The target was the PadR N-terminal domain-containing transcription regulator from a Candidatus Bathyarchaeota archaeon: MYFNIIKELYKDDLLKIKMMKMSEMEEELVRGVIRNLSRLIILWILRQESRSGYNVLKEMQRLTEQKFHPGIVYPLLYELEDETFISGEWVRKNKRRIKRYTITEKGKELLNRLHRLFEFPMKEILHDFLSNKNS

The starting binder was a nanobody (VHH): QVQLQESGGGLVQAGGSLRLSCAASGITLSTYAMAWYRQTPGKQRERIAIIFPSGYTYYVDSVKGRFTISRDDAKNTMYLQMNSLIPEDTAVYYCNLIYFGEEYEEEFWGRGTQVTVSS

Modelled complex:
Amino acid sequence: MYFNIIKELYKDDLLKIKMMKMSEMEEELVRGVIRNLSRLIILWILRQESRSGYNVLKEMQRLTEQKFHPGIVYPLLYELEDETFISGEWVRKNKRRIKRYTITEKGKELLNRLHRLFEFPMKEILHDFLSNKNS
Amino acid sequence: QVQLQESGGGLVQAGGSLRLSCAASGITLSTYAMAWYRQTPGKQRERIAIIFPSGYTYYVDSVKGRFTISRDDAKNTMYLQMNSLIPEDTAVYYCNLIYFGEEYEEEFWGRGTQVTVSS
Repeated sequence: MYFNIIKELYKDDLLKIKMMKMSEMEEELVRGVIRNLSRLIILWILRQESRSGYNVLKEMQRLTEQKFHPGIVYPLLYELEDETFISGEWVRKNKRRIKRYTITEKGKELLNRLHRLFEFPMKEILHDFLSNKNS
Repeated sequence: QVQLQESGGGLVQAGGSLRLSCAASGITLSTYAMAWYRQTPGKQRERIAIIFPSGYTYYVDSVKGRFTISRDDAKNTMYLQMNSLIPEDTAVYYCNLIYFGEEYEEEFWGRGTQVTVSS
């Protein structure tokens, strides 16, 4: 699933890089990066306002232009909730209910630390990756 | 009418194994996530494992590596293989079906099956 997402990201990229064969270790590394970036995106989405898990999924699709499924997004929400970076509350409507997630102060602090990381130690690395020197 | 029936519970010695089953009727499982919860007296019901239609699974840390959730959509059945059982695993185990919808989440619950792990 994550491997196909990577293929789709490069499909429309003007870099014109053919899909290279990846080893099992390389695939795990890339999946880990995507998973952690997805956690960051979820926290950022919930910092804007509280949302249901399905609405988080839809926002992730809008922001990344990638398809997501509940099997990708909800485990990430569970992990974030278990670590208390977000909290869930059931909201009832008629005879039905949906869980809404809210970022916690711990989650906001994590986002602030990550912001500082991108400003100082990671900024140079990110500039290198995004350089148009055609590396 | 949706019905979920757990089976496979019982008494087992510490270190032993059990396999729980959950048979569903009145519903087609293919679009539902399927989960196992457990509950001890005086505590809230805890989701310990979930498997999605895609095959993706998630486990809480206390059971990771010891328990395995699986599904057989053709038989409308979900399983929980429980290995290396410890007394702390003693609980009532419930199967649960979950649909994660845009407007609401739809759930169905089984009646539960007792698992008792003796030292």

The site had two parts. Along a target helix running from Pro70 to Asp82, the binder's CDR2 and framework Arg47 covered a largely hydrophobic surface around Tyr74, Pro75 and Tyr78, joined by Phe100 of CDR3. The rest of CDR3 reached the target's Tyr54 and Lys58 and the strands carrying Trp90, Arg96, Arg97 and Ile98. Numbering is sequential along each chain and follows no antibody scheme.

All structures and binding effects here were computed rather than measured, and could be mistaken. Each mutant was built on and compared with the best design so far, called the working design, and substitutions always refer to the binder.

## Mutant 1: Y104D

The predicted interface of Y104D was far worse than that of the working design. Tyr104 in CDR3 had rested against target Arg96, and with aspartate the complex could not be modelled reliably. An opposite charge might seem a natural partner for arginine, but a short carboxylate probably could not replace the broad face of a ring.

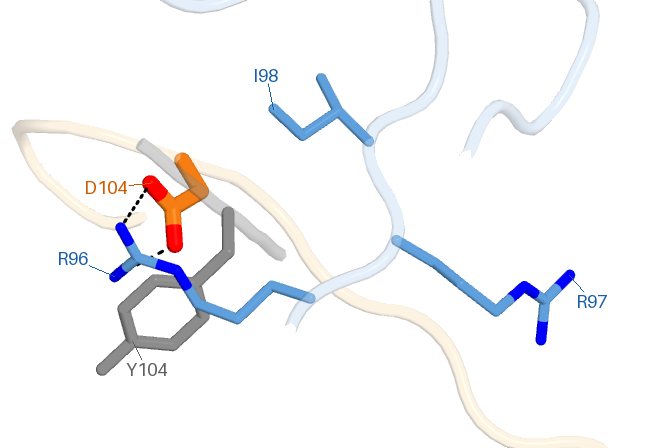
Y104D near target Arg96, Arg97 and Ile98, with the old side chain gray, the new one orange and target residues blue. Here and below, any dashes link polar atoms that lie close in one sampled model; the text counts only contacts that most of the models share.

## Mutant 2: F100D

With F100D, predicted binding dropped steeply. Phe100 had lain against target Tyr74, and no dependable arrangement emerged without it. Burying a charge against an aromatic surface costs hydration, a likely reason for the loss.

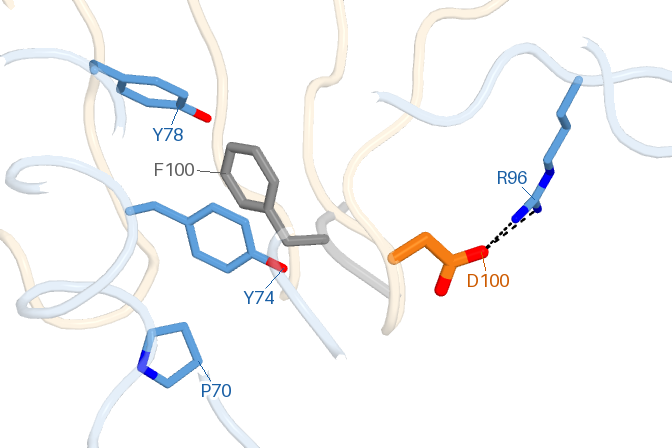
F100D beside target Pro70, Tyr74, Tyr78 and Arg96.

## Mutant 3: F100W

F100W amounted to a large downgrade in modelled binding. Tryptophan kept target Tyr74 and added Pro70, while binder Tyr56 reached target His69. However, binder Ile50 lost target Tyr78, and binder Phe52 lost target Tyr74 and Pro75. The bigger ring apparently crowded CDR2 away from the helix.

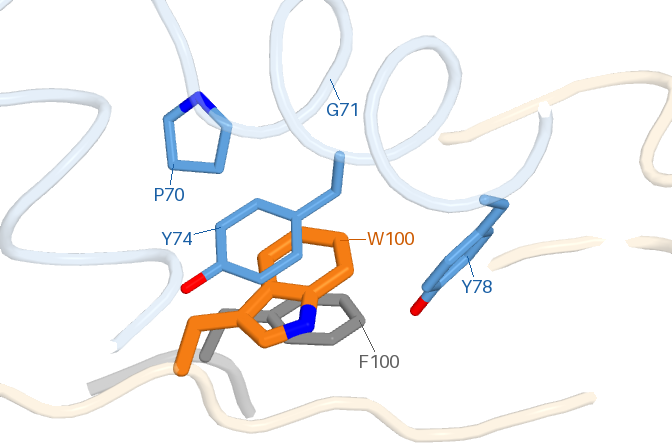
F100W beside target Pro70, Gly71, Tyr74 and Tyr78.

## Mutant 4: F52M + Y56D

For F52M + Y56D, the predicted outcome was a loss of engagement. In CDR2, Met52 kept target Pro70 and Gly71 but gave up Tyr74 and Pro75. Asp56 only grazed target His69, where tyrosine had covered Gly71 and Pro75. Binder Tyr58 also lost target Tyr78, Glu79 and its hydrogen bond to Asp82. Removing two rings seemed to thin the cover over the helix, though neither substitution could be blamed alone.

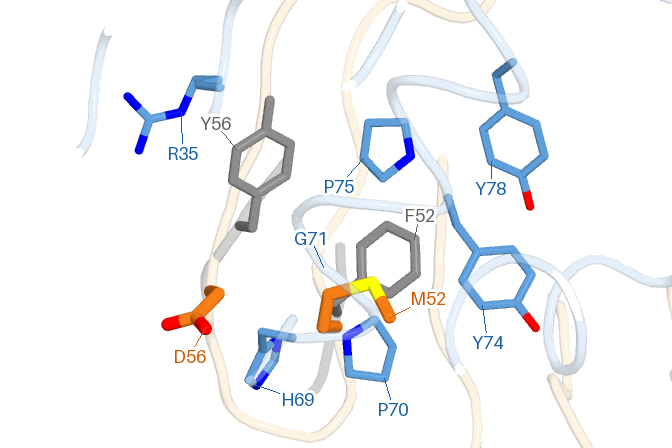
F52M + Y56D with target Arg35, His69, Pro70, Gly71, Tyr74, Pro75 and Tyr78.

## Mutant 5: S54D + E105F

Computed against the working design, S54D + E105F was strongly negative for binding. Binder Ser54 had made no lasting contact, whereas Glu105 had met target Trp90 and Ile98 and formed a backbone-to-backbone hydrogen bond with Arg97. The mutant's placement was too uncertain to interpret. A bulky ring may have disturbed that pairing, but the new CDR2 charge could also have mattered.

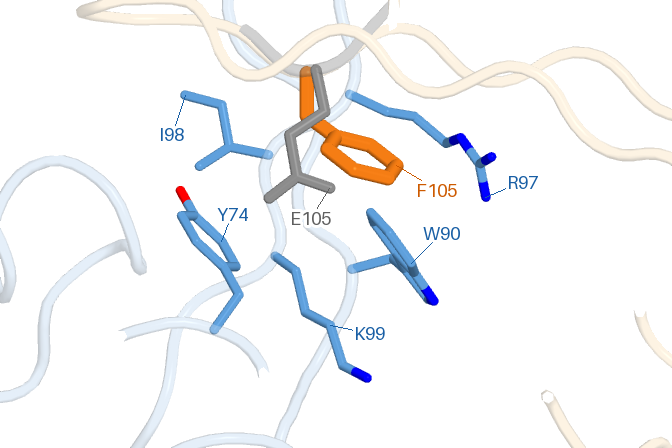
E105F beside target Tyr74, Trp90, Arg97, Ile98 and Lys99.

## Mutant 6: F100L

F100L had essentially no predicted effect. Leucine retained target Tyr74. Binder Ile50 and Tyr58 lost target Tyr78, and Tyr58 moved its hydrogen bond from target Asp82 to Glu79. Position 100 thus seemed to need a hydrophobic group of suitable size and shape, not necessarily a ring. The starting sequence remained the working design.

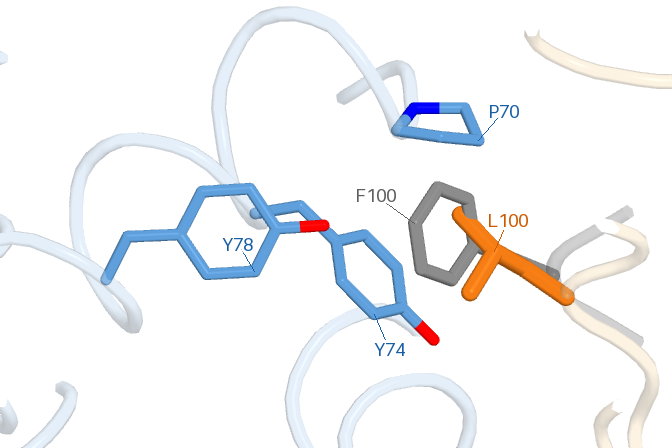
F100L beside target Pro70, Tyr74 and Tyr78.

## Mutant 7: S54A

The modelled interface of S54A was better than that of the working design. Where serine had found no steady partner, alanine settled against His69 in a target loop, as did binder Tyr56. Dropping the hydroxyl probably made this edge of CDR2 easier to bury. S54A was carried forward.

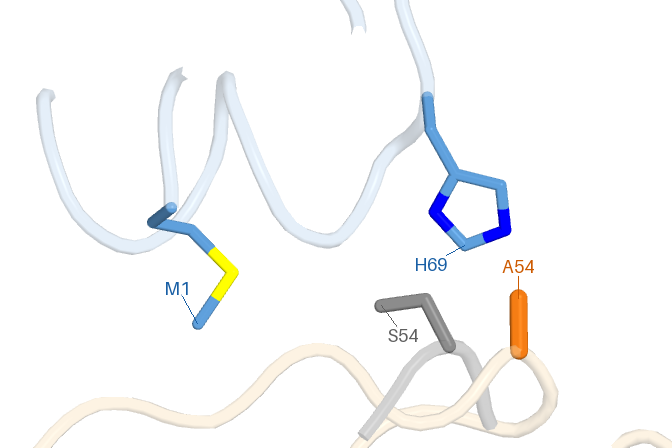
S54A near target Met1 and His69.

## Mutant 8: Y32F + P53Q + E105D

With Y32F + P53Q + E105D, predicted binding went down. Binder positions 32, in CDR1, and 53, in CDR2, stayed clear of the target. Asp105 kept glutamate's contacts and added a hydrogen bond to the backbone of target Lys99, while binder Arg47 gained a salt bridge to target Asp82. Yet binder Phe52 lost target Pro70 and Gly71, and Ala54 lost target His69. The new polar links apparently did not repay the lost packing.

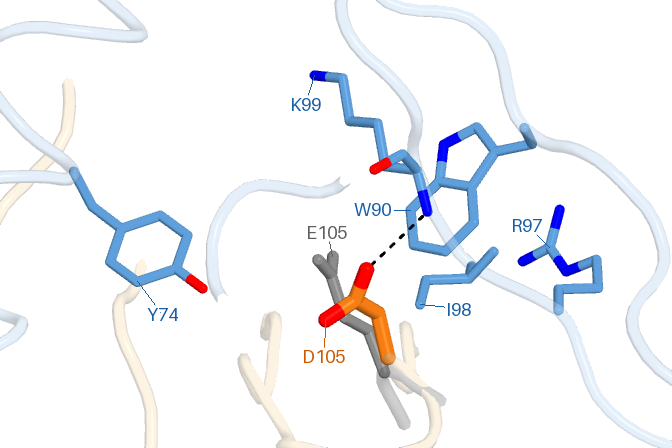
E105D beside target Tyr74, Trp90, Arg97, Ile98 and Lys99.

## Mutant 9: A54T + F100I + Y104V

A54T + F100I + Y104V was a major downgrade to expected binding. The replaced residues had touched target His69, Tyr74 and Arg96, respectively, and the mutant gave no trustworthy complex. All three newcomers branch close to the backbone and may have fitted poorly, but their effects could not be separated.

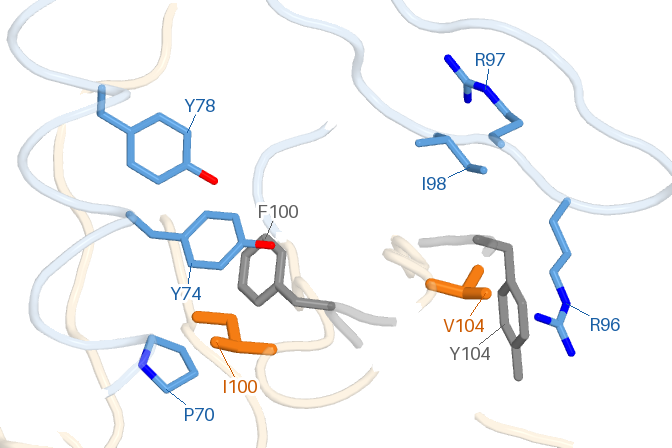
F100I + Y104V with target Pro70, Tyr74, Tyr78, Arg96, Arg97 and Ile98.

## Mutant 10: A54L + Y58I

The outcome of A54L + Y58I was an improvement in predicted engagement. Binder Leu54 extended alanine's contact with target His69 to Gly71 and Ile72. Binder Ile58 kept target Pro75 and Glu79 but, unlike tyrosine, missed Tyr78. Binder Phe52 shifted from target Pro70 and Gly71 toward Tyr78, and Arg47 formed a salt bridge with target Asp82. Together, the substitutions seemed to reseat CDR2 along the helix, and both entered the working design.

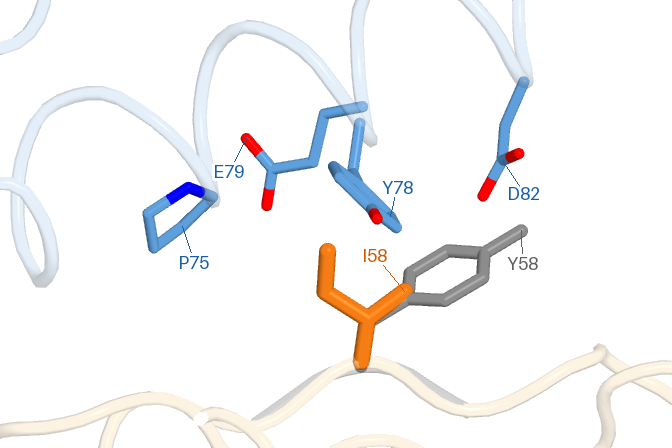
Y58I beside target Pro75, Tyr78, Glu79 and Asp82, with the old binder laid onto the new pose.

## Mutant 11: T31D + P53Q + Y56D

Set against the working design, T31D + P53Q + Y56D was computed to be positive for binding. Asp31 in CDR1, like threonine, made no steady contact. Gln53 added target His69 to proline's contact with Gly71. Asp56 kept target Pro75 but lost tyrosine's packing and hydrogen bond with Glu79. Binder Ile58 traded target Pro75 for Tyr78, and Phe100 reached target Pro70.

These contacts did not single out a cause. P53Q and Y56D had each appeared in a losing mutant, so their value may have depended on their neighbors. All three substitutions were carried forward.

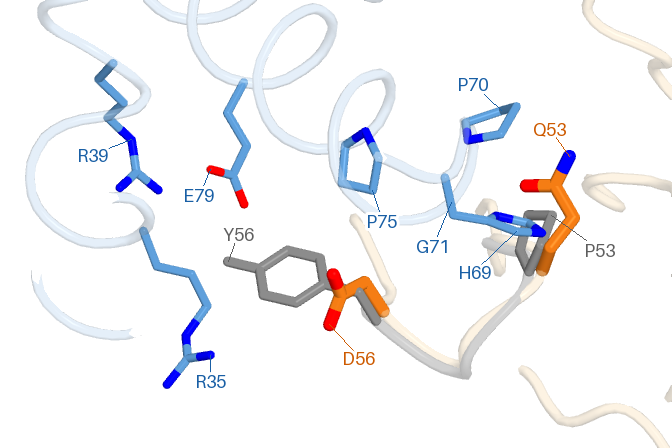
Y56D + P53Q with target Arg35, Arg39, His69, Pro70, Gly71, Pro75 and Glu79.

## Mutant 12: F100K + E102L + Y104K

F100K + E102L + Y104K was highly unfavorable in the prediction, and no reliable complex was found. Binder Phe100 had covered target Pro70, Tyr74 and Tyr78, Glu102 had touched target Tyr54 and paired with Lys58, and Tyr104 had met target Arg96. Removing an acid and adding two lysines plausibly set CDR3 against a positively charged region, besides stripping away its rings.

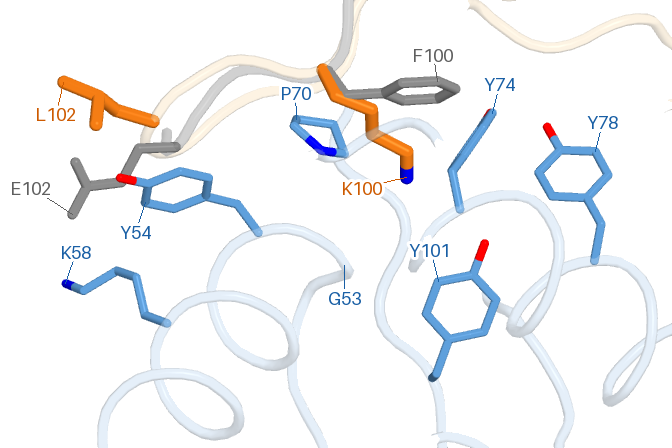
E102L + F100K with target Gly53, Tyr54, Lys58, Pro70, Tyr74, Tyr78 and Tyr101.

## Mutant 13: Y104L

The predicted interface of Y104L was worse than that of the working design. Leucine still touched target Arg96, but binder Phe100 lost target Pro70, and Glu102 lost its salt bridge to target Lys58. Taken with Y104D, this suggested that tyrosine's flat ring both suited the arginine and helped position the loop.

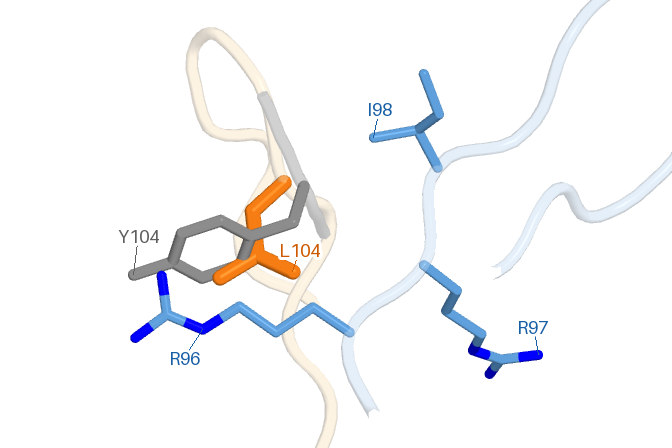
Y104L near target Arg96, Arg97 and Ile98.

## Mutant 14: E103D + E107K

With E103D + E107K, modelled binding declined. Binder position 103 only brushed target Ile98 with either acid. Lys107 lay against target Trp90, giving up glutamate's salt bridge to Arg97. Binder Phe100 again lost target Pro70, and Glu102 parted from target Lys58. Either charge repulsion near the arginine or a reshaped loop could have been responsible.

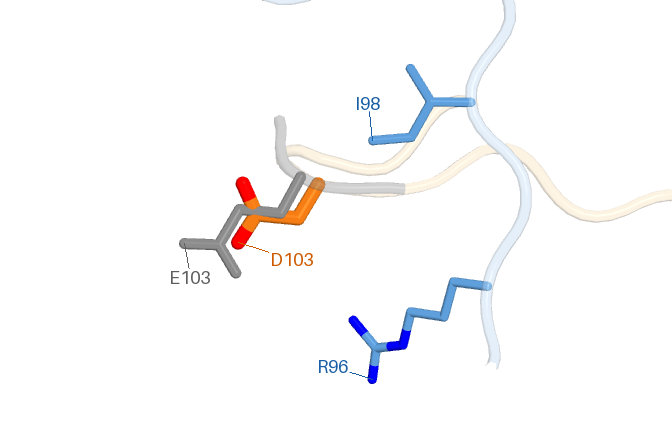
E103D near target Arg96 and Ile98.

## Mutant 15: E107D

E107D was about neutral for predicted binding. The shorter acid still formed the salt bridge with target Arg97, so length seemed to matter little at this end of CDR3. The working design kept Glu107.

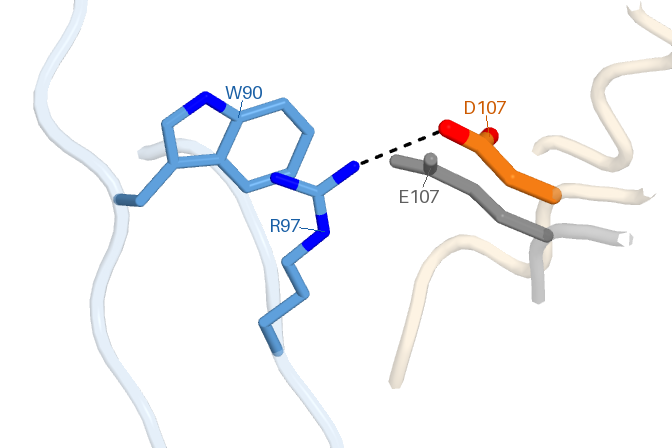
E107D beside target Trp90 and Arg97.

## Mutant 16: I58Y + G101S + E102D

For I58Y + G101S + E102D, the computed outcome was a large loss of engagement. Binder Tyr58 added target Pro75 and a hydrogen bond to Asp82, but binder Arg47 lost its salt bridge to that aspartate. Binder Ile50 and Phe52 left target Tyr78, with Phe52 sliding back toward Pro70 and Gly71. In CDR3, Ser101, like glycine, only skimmed target Tyr54 and Ile98, while Asp102 kept target Lys58 but lost Tyr54. The damage could have arisen in either loop.

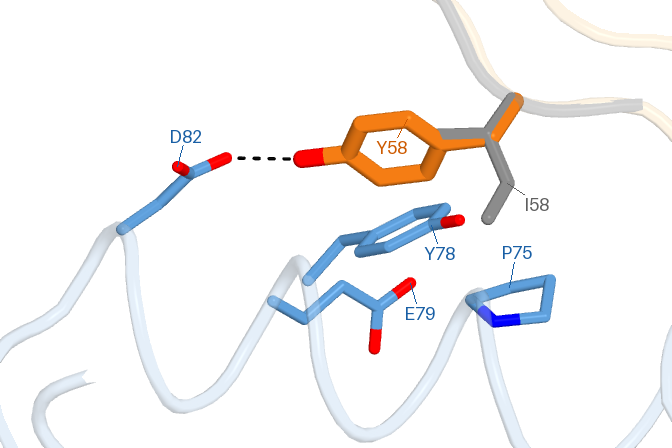
I58Y beside target Pro75, Tyr78, Glu79 and Asp82, with the old binder laid onto the new pose.

## Mutant 17: E107W

Compared with the working design, E107W was roughly flat for predicted binding and was not kept. Tryptophan exchanged the salt bridge to target Arg97 for contact with Trp90. Either the aromatic contact compensated or the bridge had contributed little, so losing that bridge alone seemed insufficient to explain mutant 14.

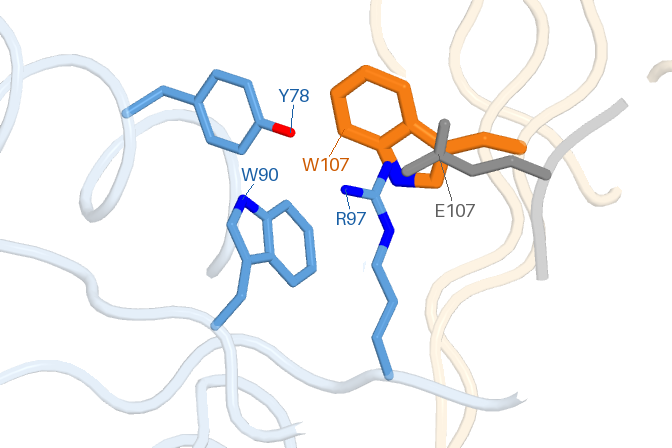
E107W with target Tyr78, Trp90 and Arg97.

## Mutant 18: G101R

G101R was predicted to be unfavorable. Glycine had sat at the fringe of target Tyr54 and Ile98, and arginine found no stable partner. Binder Glu103 moved closer to target Ile98, but Glu102 lost its salt bridge to target Lys58. The large, positive side chain may have altered a turn that relied on glycine's flexibility.

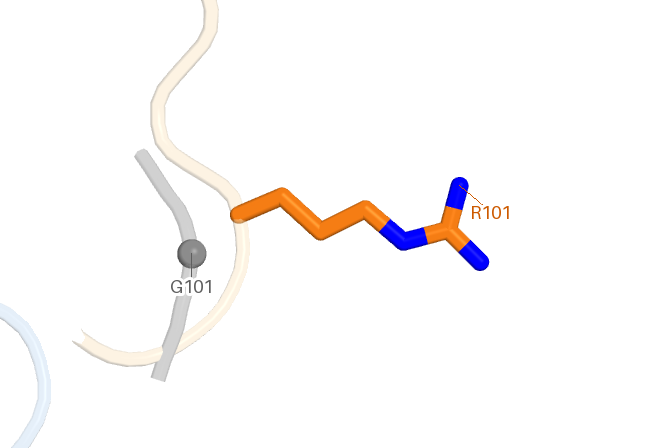
Close-up of G101R, with no target residue near enough to be drawn.

## The final design

The best design overall was mutant 11, which carried T31D + P53Q + S54L + Y56D + Y58I relative to the start. It had a confidently modelled interface and was predicted to bind far better than the starting nanobody.

Its sequence was: QVQLQESGGGLVQAGGSLRLSCAASGITLSDYAMAWYRQTPGKQRERIAIIFQLGDTIYVDSVKGRFTISRDDAKNTMYLQMNSLIPEDTAVYYCNLIYFGEEYEEEFWGRGTQVTVSS

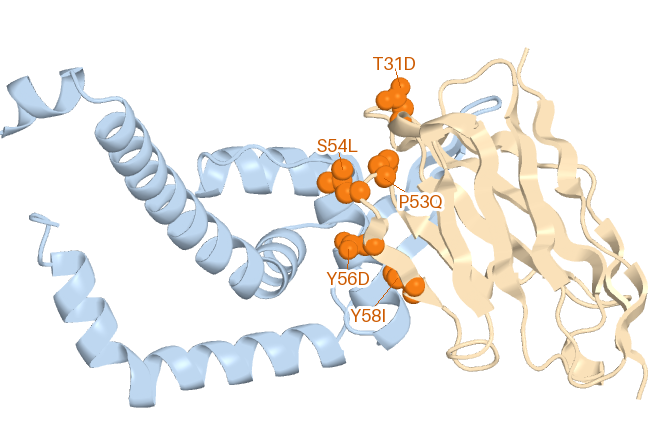
The final complex, with the target pale blue, the binder pale orange and side chains that differ from the start as orange spheres.

## What the predictions favored

Along the target helix, the predictions favored close hydrophobic cover. Binder Ile50, Phe52, Ile58 and Phe100 surrounded target Tyr78, with both phenylalanines also on Tyr74, while binder Arg47 paired with target Asp82. Position 100 accepted phenylalanine or leucine, but neither aspartate nor the bulkier tryptophan. Near target His69, binder position 54 favored a nonpolar side chain: alanine helped alone, and leucine helped together with Ile58. Binder Asp31, Gln53 and Asp56 earned support only as a group.

In CDR3, the predictions favored Gly101, Glu102 reaching target Tyr54 and Lys58, and the Tyr104 ring on target Arg96, with Glu105 keeping its backbone bond to target Arg97. Binder position 107 was more forgiving, taking either acid or tryptophan. The changes to avoid were removing the ring at binder position 104, loosening the link between binder Glu102 and target Lys58, and adding positive charge to CDR3, which lowered predicted binding in every mutant that carried it.